Side-chain changes in a nanobody designed against ribosomal protein uL30

The target was large ribosomal subunit protein uL30 from Acidimicrobiales: MTPARSRSGASADAQAALRVTQVRSSASTKPKHRGTLRALGLRGVGRSRVLPDRPDVRGMIARVPHLVEVTEASAEELASEREKIEAVRATHRAAERRATTPGGTT

The starting nanobody, numbered sequentially rather than by an antibody scheme, was: QVQLQESGGGLVQAGGSLRLSCAASGITISDNAMAWYRQTPGKQRERIAIILPDGDTYYVDSVKGRFTISRDDAKNTMYLQMNSLIPEDTAVYYCNLISITEDSLTFFWGRGTQVTVSS

Backbone model:
Amino acid sequence: MTPARSRSGASADAQAALRVTQVRSSASTKPKHRGTLRALGLRGVGRSRVLPDRPDVRGMIARVPHLVEVTEASAEELASEREKIEAVRATHRAAERRATTPGGTT
Amino acid sequence: QVQLQESGGGLVQAGGSLRLSCAASGITISDNAMAWYRQTPGKQRERIAIILPDGDTYYVDSVKGRFTISRDDAKNTMYLQMNSLIPEDTAVYYCNLISITEDSLTFFWGRGTQVTVSS
């Protein structure tokens, strides 16, 4: 770990990404903390999301530092994460269309 | 310039106790979440305890009841009291501070202090 490098001073215009991983169960946490985890898209211990390094994301992390760990992620990882999410959403839309037609599964 | 300095590590017999310290300069610790991590060779660094600005503390199961994280705001120093030590607690222990500002999220780390628990 090389903690001496400053990231904030180098890129007023650049987007940095954050990998946020849930490391503690939300089952015994306060309701507001569970809401924050949902807003981060985290639904269980070991689950991760790659999110943009934006003030709203930083604020959410600041509310639940005991439930998550954060590491740096690249813009390429953020784009890959977005592609995965869109592929899952497309699959769900196709499944919903099949479920609303005669012969869909129950 | 933010600096974190661990001290208090060493060799101790099983069943013994150690108190680790993390002195901070260049930043106020009471405004930030701070944590202790540990790492054994060949494994990923593990966060074992965290203290929040409001004073709330959280521990992993393997150290609950044996370790206590605390801080002294006047000395700008965080502590880890480690009791009932077992050989499995042998690791390098790291102090961590997460600084969140309007412009950035930055992790600060100490250099680590070795704790060795002999049977």

All structures and outcomes here are computed predictions, untested by experiment.

The first variant made the change Tyr59Asp in the binder's CDR2, where the tyrosine had a backbone hydrogen bond with target Arg24. The calculation rated it about level with the start, and it was not kept. Aspartate retained the bond, which probably depended little on the side chain.

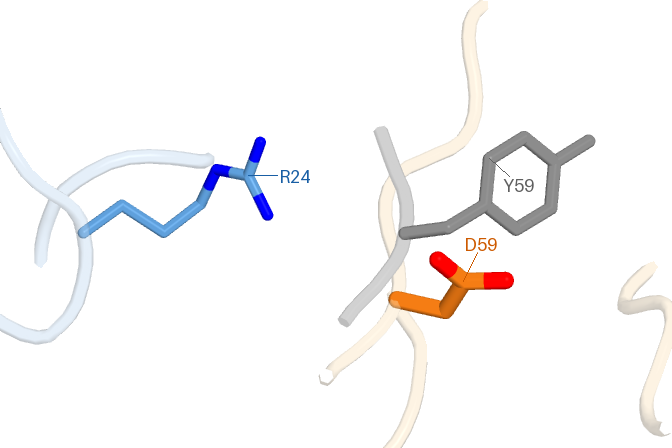
Tyr59Asp beside target Arg24, with the old side chain in gray, the new one in orange and the target in blue. Dashes in these pictures mark polar contacts in a single prediction; the discussion ignores those that don't recur across predictions.

Ala33Pro replaced a CDR1 alanine that rested against target Pro65. This variant was favored by the calculation and became the best design so far. Proline kept the contact, the binder shifted, and its Leu105 and Phe107 both reached target Gln15. The ring may have stiffened CDR1 while offering a nonpolar face to Pro65.

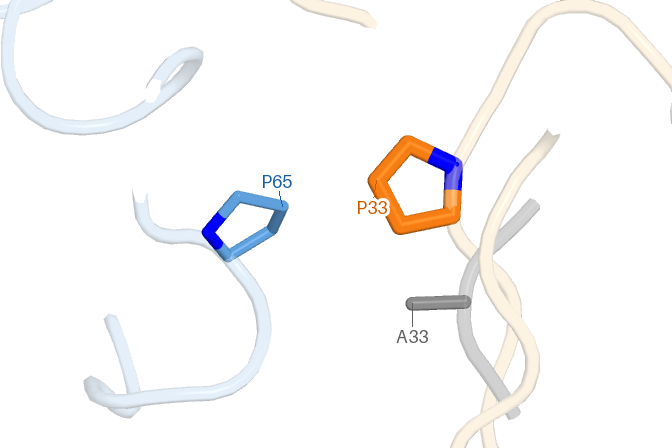
Ala33Pro with target Pro65.

Leu105Gly and Phe107Leu were tried together in CDR3. Leu105 had lain against target Leu18 and Arg58, with a backbone hydrogen bond to Gln15, while Phe107 had touched target Gln15, Leu18, Val70, Thr71 and Glu72. By the score, the pair was far inferior to the best design so far. No reliable binding arrangement emerged, perhaps because too much nonpolar surface had been removed.

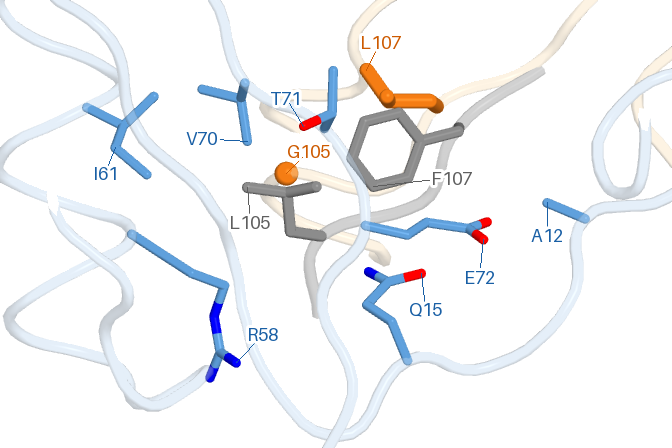
Leu105Gly and Phe107Leu laid onto the earlier pose, with target residues including Gln15, Arg58 and Val70.

Ser104Gln and Leu105Asp altered the same leucine along with a serine that only grazed target Arg58. The calculation strongly disfavored this variant, and could not place it on the target with confidence. A charge would plausibly sit poorly beside target Leu18, although the glutamine may also have contributed.

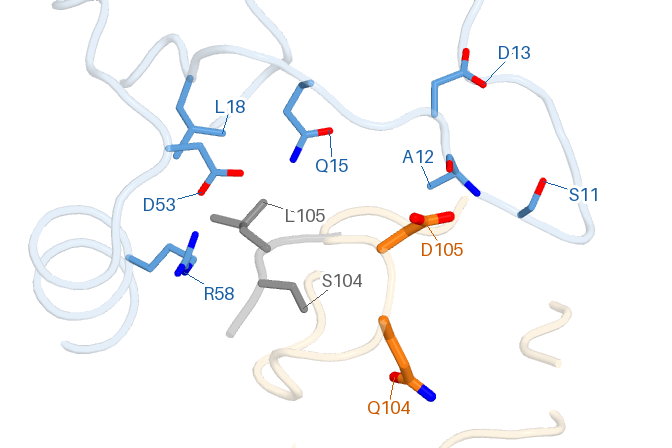
Ser104Gln and Leu105Asp laid onto the earlier pose, with target residues including Leu18, Asp53 and Arg58.

Thr101Ser trimmed a methyl group from a CDR3 residue that had a backbone hydrogen bond with target Arg58. It was expected to make little difference and was left behind. The bond survived a shift in the binder's position, suggesting that the methyl group was dispensable.

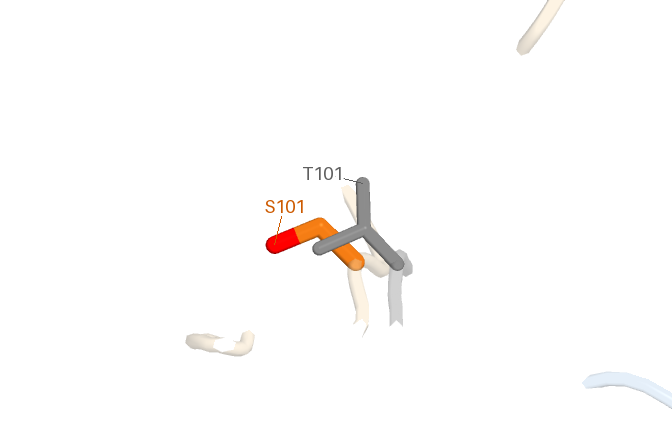
Thr101Ser, with no target residue near enough to be drawn.

Ser104Asp put a negative charge in place of the serine at the edge of target Arg58. The change was expected to hurt. The modelled placement became uncertain, so contacts could not explain the result, but a nearby arginine was evidently no guarantee that an acid would help.

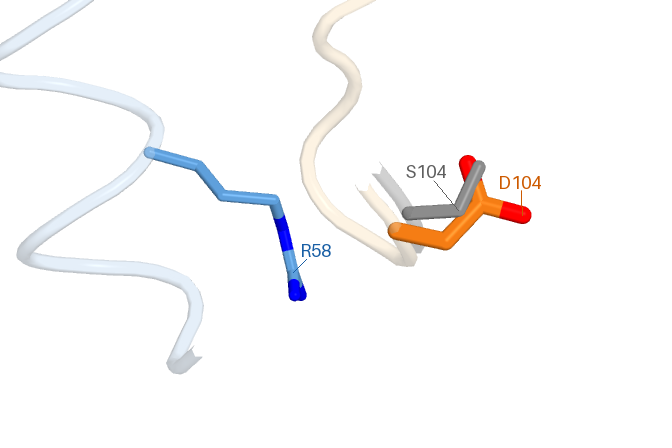
Ser104Asp laid onto the earlier pose, with target Arg58.

Phe107Leu was then tried alone, shrinking the side chain that spanned target Gln15, Leu18 and Val70 through Glu72. Superior by the score, it joined Pro33 in the best design so far. Leu107 itself packed only against target Thr71, but the binder moved. Its Leu105 traded the backbone hydrogen bond with target Gln15 for one with Asp53 and gained contact with Ile61 and Val70. The smaller residue may have let Leu105 settle into this nonpolar patch. The result also pointed to Leu105Gly as the harmful part of the earlier pair.

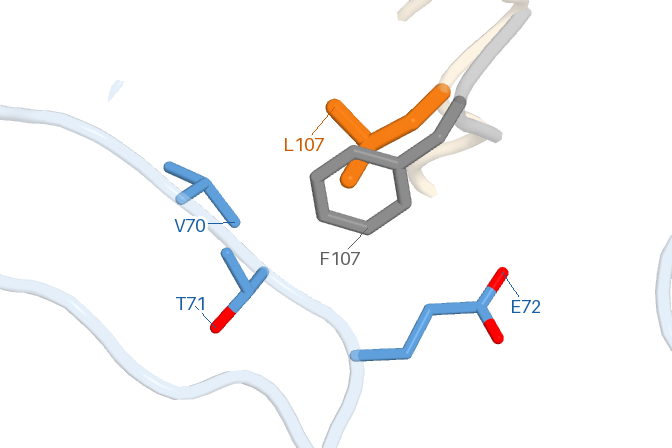
Phe107Leu with target Val70, Thr71 and Glu72, the old binder laid onto the new pose.

Asp103Asn removed the charge from a CDR3 residue that scarcely reached target Arg58. The score was essentially unchanged, and Asp103 stayed. Asparagine remained just as peripheral, and a new contact between binder Leu107 and target Val70 brought no clear benefit.

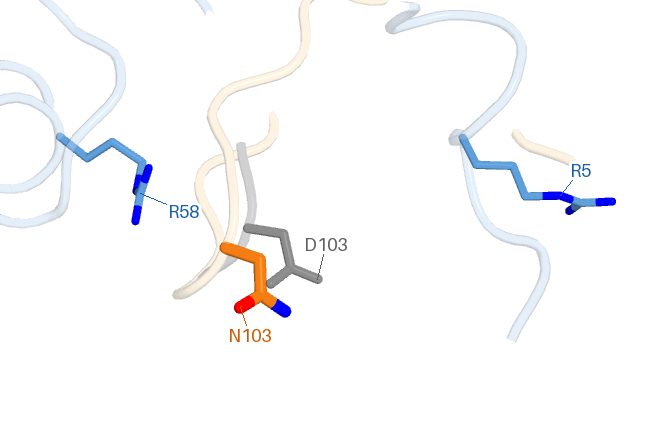
Asp103Asn with target Arg5 and Arg58.

Thr28Ile and Thr106Asn changed a CDR1 residue with no lasting target contact and a CDR3 residue that brushed target Arg7. The calculation had no real preference, so neither was adopted. Both new residues lacked steady contacts, which probably explained the indifference, although binder Asp103 gained a backbone hydrogen bond with target Arg58.

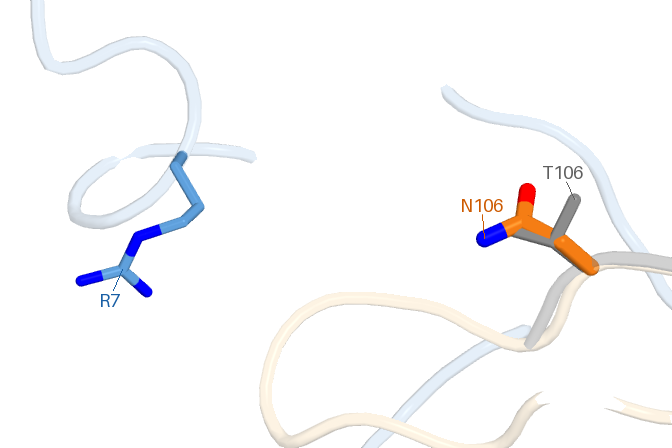
Thr106Asn with target Arg7.

Glu102Asn and Asp103Leu removed two acids from CDR3, the first linked to target Arg58 by a backbone hydrogen bond and the second only just touching it. This variant roughly tied with the best design so far and did not replace it. The binder shifted, but Asn102 kept the bond and Leu103 stayed marginal. Arg58 seemed to be held through backbone interactions more than through charge pairing.

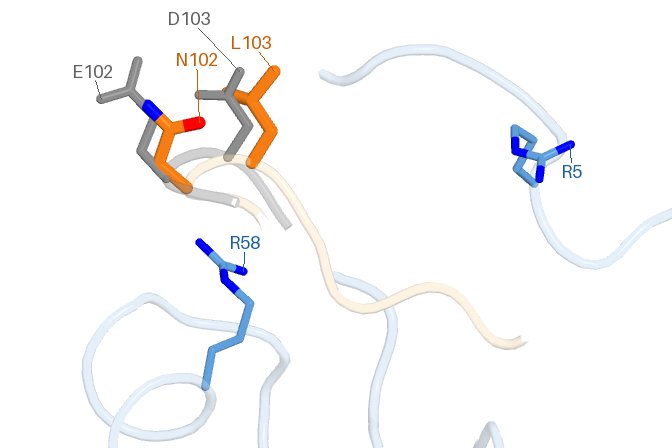
Glu102Asn and Asp103Leu with target Arg5 and Arg58.

Leu52Met replaced a CDR2 leucine that lay against target Pro65 and His66. The calculation disfavored it. The binder moved, and methionine touched Pro65 but not His66. Branched leucine probably fitted this loop better than a longer, more flexible chain.

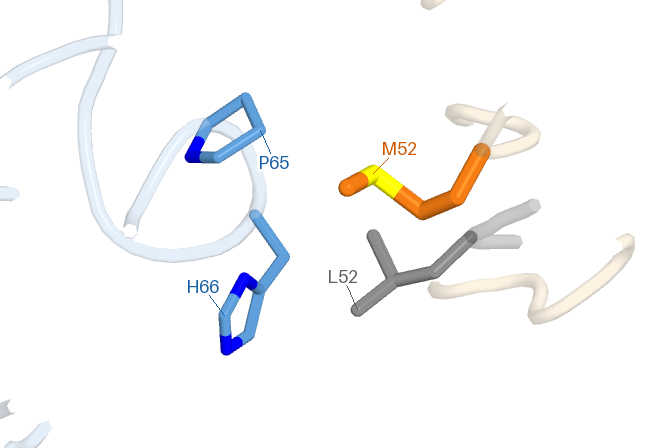
Leu52Met with target Pro65 and His66.

Tyr58Trp enlarged the CDR2 ring that rested on target Arg24 and His66. This change was expected to hurt badly. Tryptophan kept both contacts, but binder Leu52 lost its contact with target His66. The larger ring may have disturbed the neighboring packing, though that alone hardly explained so large a drop.

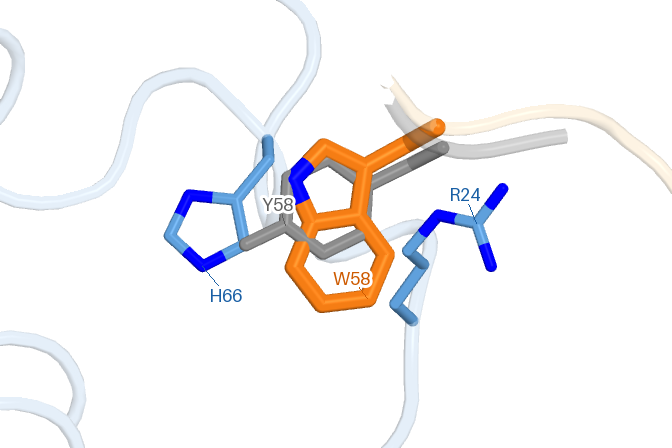
Tyr58Trp with target Arg24 and His66.

Ile98Met and Ser104Gly came together in CDR3, where the isoleucine had no steady target contact and the serine skimmed target Asp53 and Arg58. The pair was expected to help, and both were carried into the best design so far. Met98 reached target Ile61, Pro65 and Val70, Gly104 stayed peripheral, and binder Leu107 loosened its contact with target Thr71. Methionine's length may have filled a nonpolar gap, and glycine may have eased the turn of the loop, but neither was tested alone.

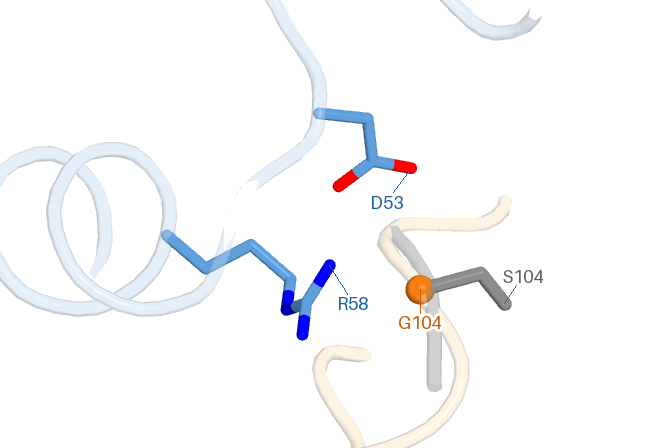
Ser104Gly with target Asp53 and Arg58.

Leu107Phe restored the original residue at a position that now only grazed target Val70 and Thr71. The variant was markedly inferior by the score. Phenylalanine did pack against Val70, so contacts alone did not explain the loss. Its ring may have crowded a patch already shared by binder Met98 and Leu105, in keeping with the earlier preference for leucine.

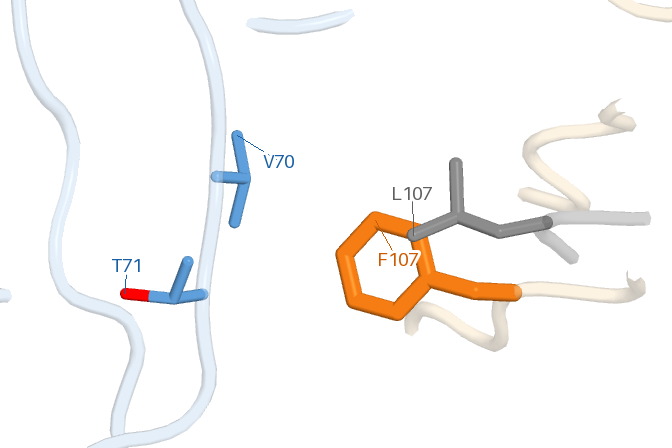
Leu107Phe with target Val70 and Thr71.

Asp31Thr changed a CDR1 residue that made no regular contact with the target. It was expected neither to help nor to hurt, and was set aside. Threonine likewise stayed clear of the target, so probably had little to influence.

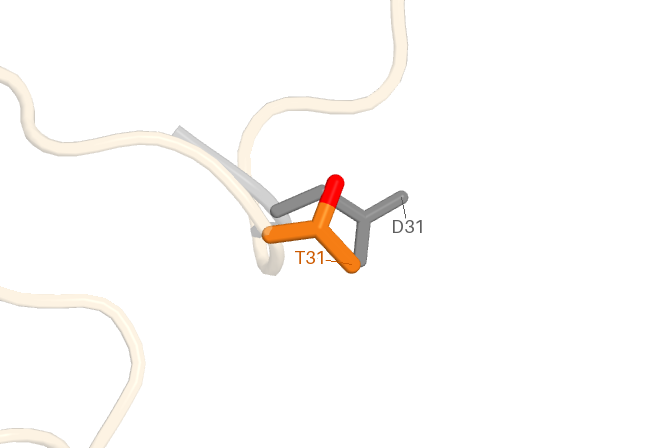
Asp31Thr, with no target residue close enough to be drawn.

Tyr58Thr put a small side chain in place of the ring that lay on target Arg24 and His66. The calculation disfavored the change. Threonine still touched Arg24 but no longer His66. Taken with the tryptophan result, this suggested that tyrosine was long enough to reach both without displacing its neighbors.

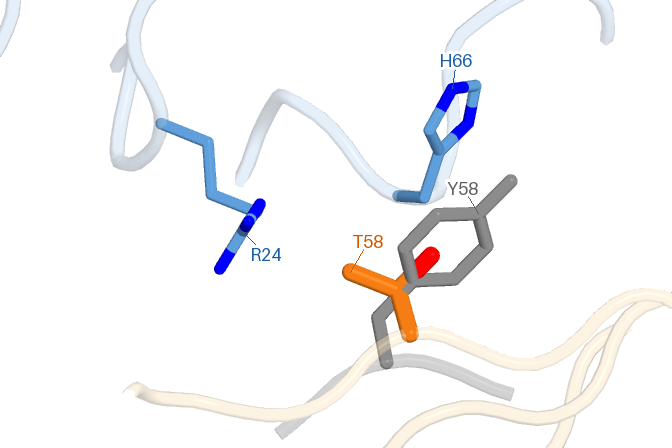
Tyr58Thr with target Arg24 and His66.

The best design overall carried Ala33Pro, Ile98Met, Ser104Gly and Phe107Leu. It was far superior to the start by the score, although its predicted interface was only moderately confident. Its sequence was: QVQLQESGGGLVQAGGSLRLSCAASGITISDNPMAWYRQTPGKQRERIAIILPDGDTYYVDSVKGRFTISRDDAKNTMYLQMNSLIPEDTAVYYCNLMSITEDGLTLFWGRGTQVTVSS

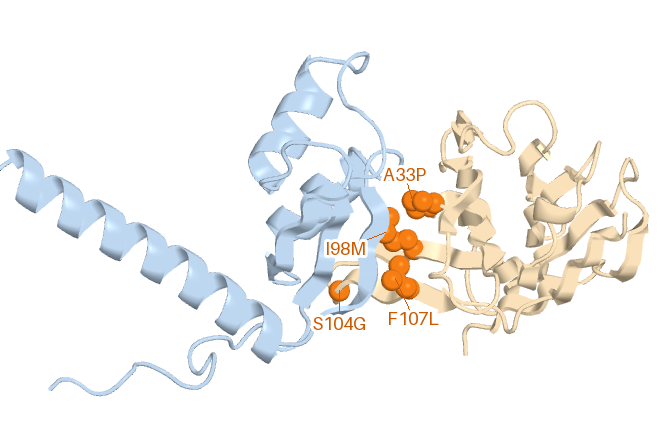
The final complex, with the target in pale blue, the binder in pale orange and the changed side chains as orange spheres.

The predictions favored a binder that fitted closely around the target loop bearing Pro65 and His66. Binder Pro33 met Pro65, Ile50 and Leu52 covered both residues, and Tyr58 bridged target His66 and Arg24. Framework Arg47, which was never varied, hydrogen-bonded to the backbone of target Pro65, His66 and Val68. In CDR3, the predictions favored nonpolar, nonaromatic side chains: Leu105 against target Leu18, Arg58, Ile61 and Val70, Met98 (introduced with Gly104) against target Ile61, Pro65 and Val70, and leucine at nearby position 107. The unvaried Ile100 lay on the target helix at Arg58 and Ala62.

Binder positions 59, 101 and 102 contributed backbone hydrogen bonds and tolerated the side chains tried, and the changes tested at 28, 31, 103 and 106 mattered little. The predictions argued against losing contact with target His66, whether through methionine at binder position 52 or tryptophan or threonine at 58. They also disfavored aspartate at 104, phenylalanine at 107, and both variants that gave up Leu105.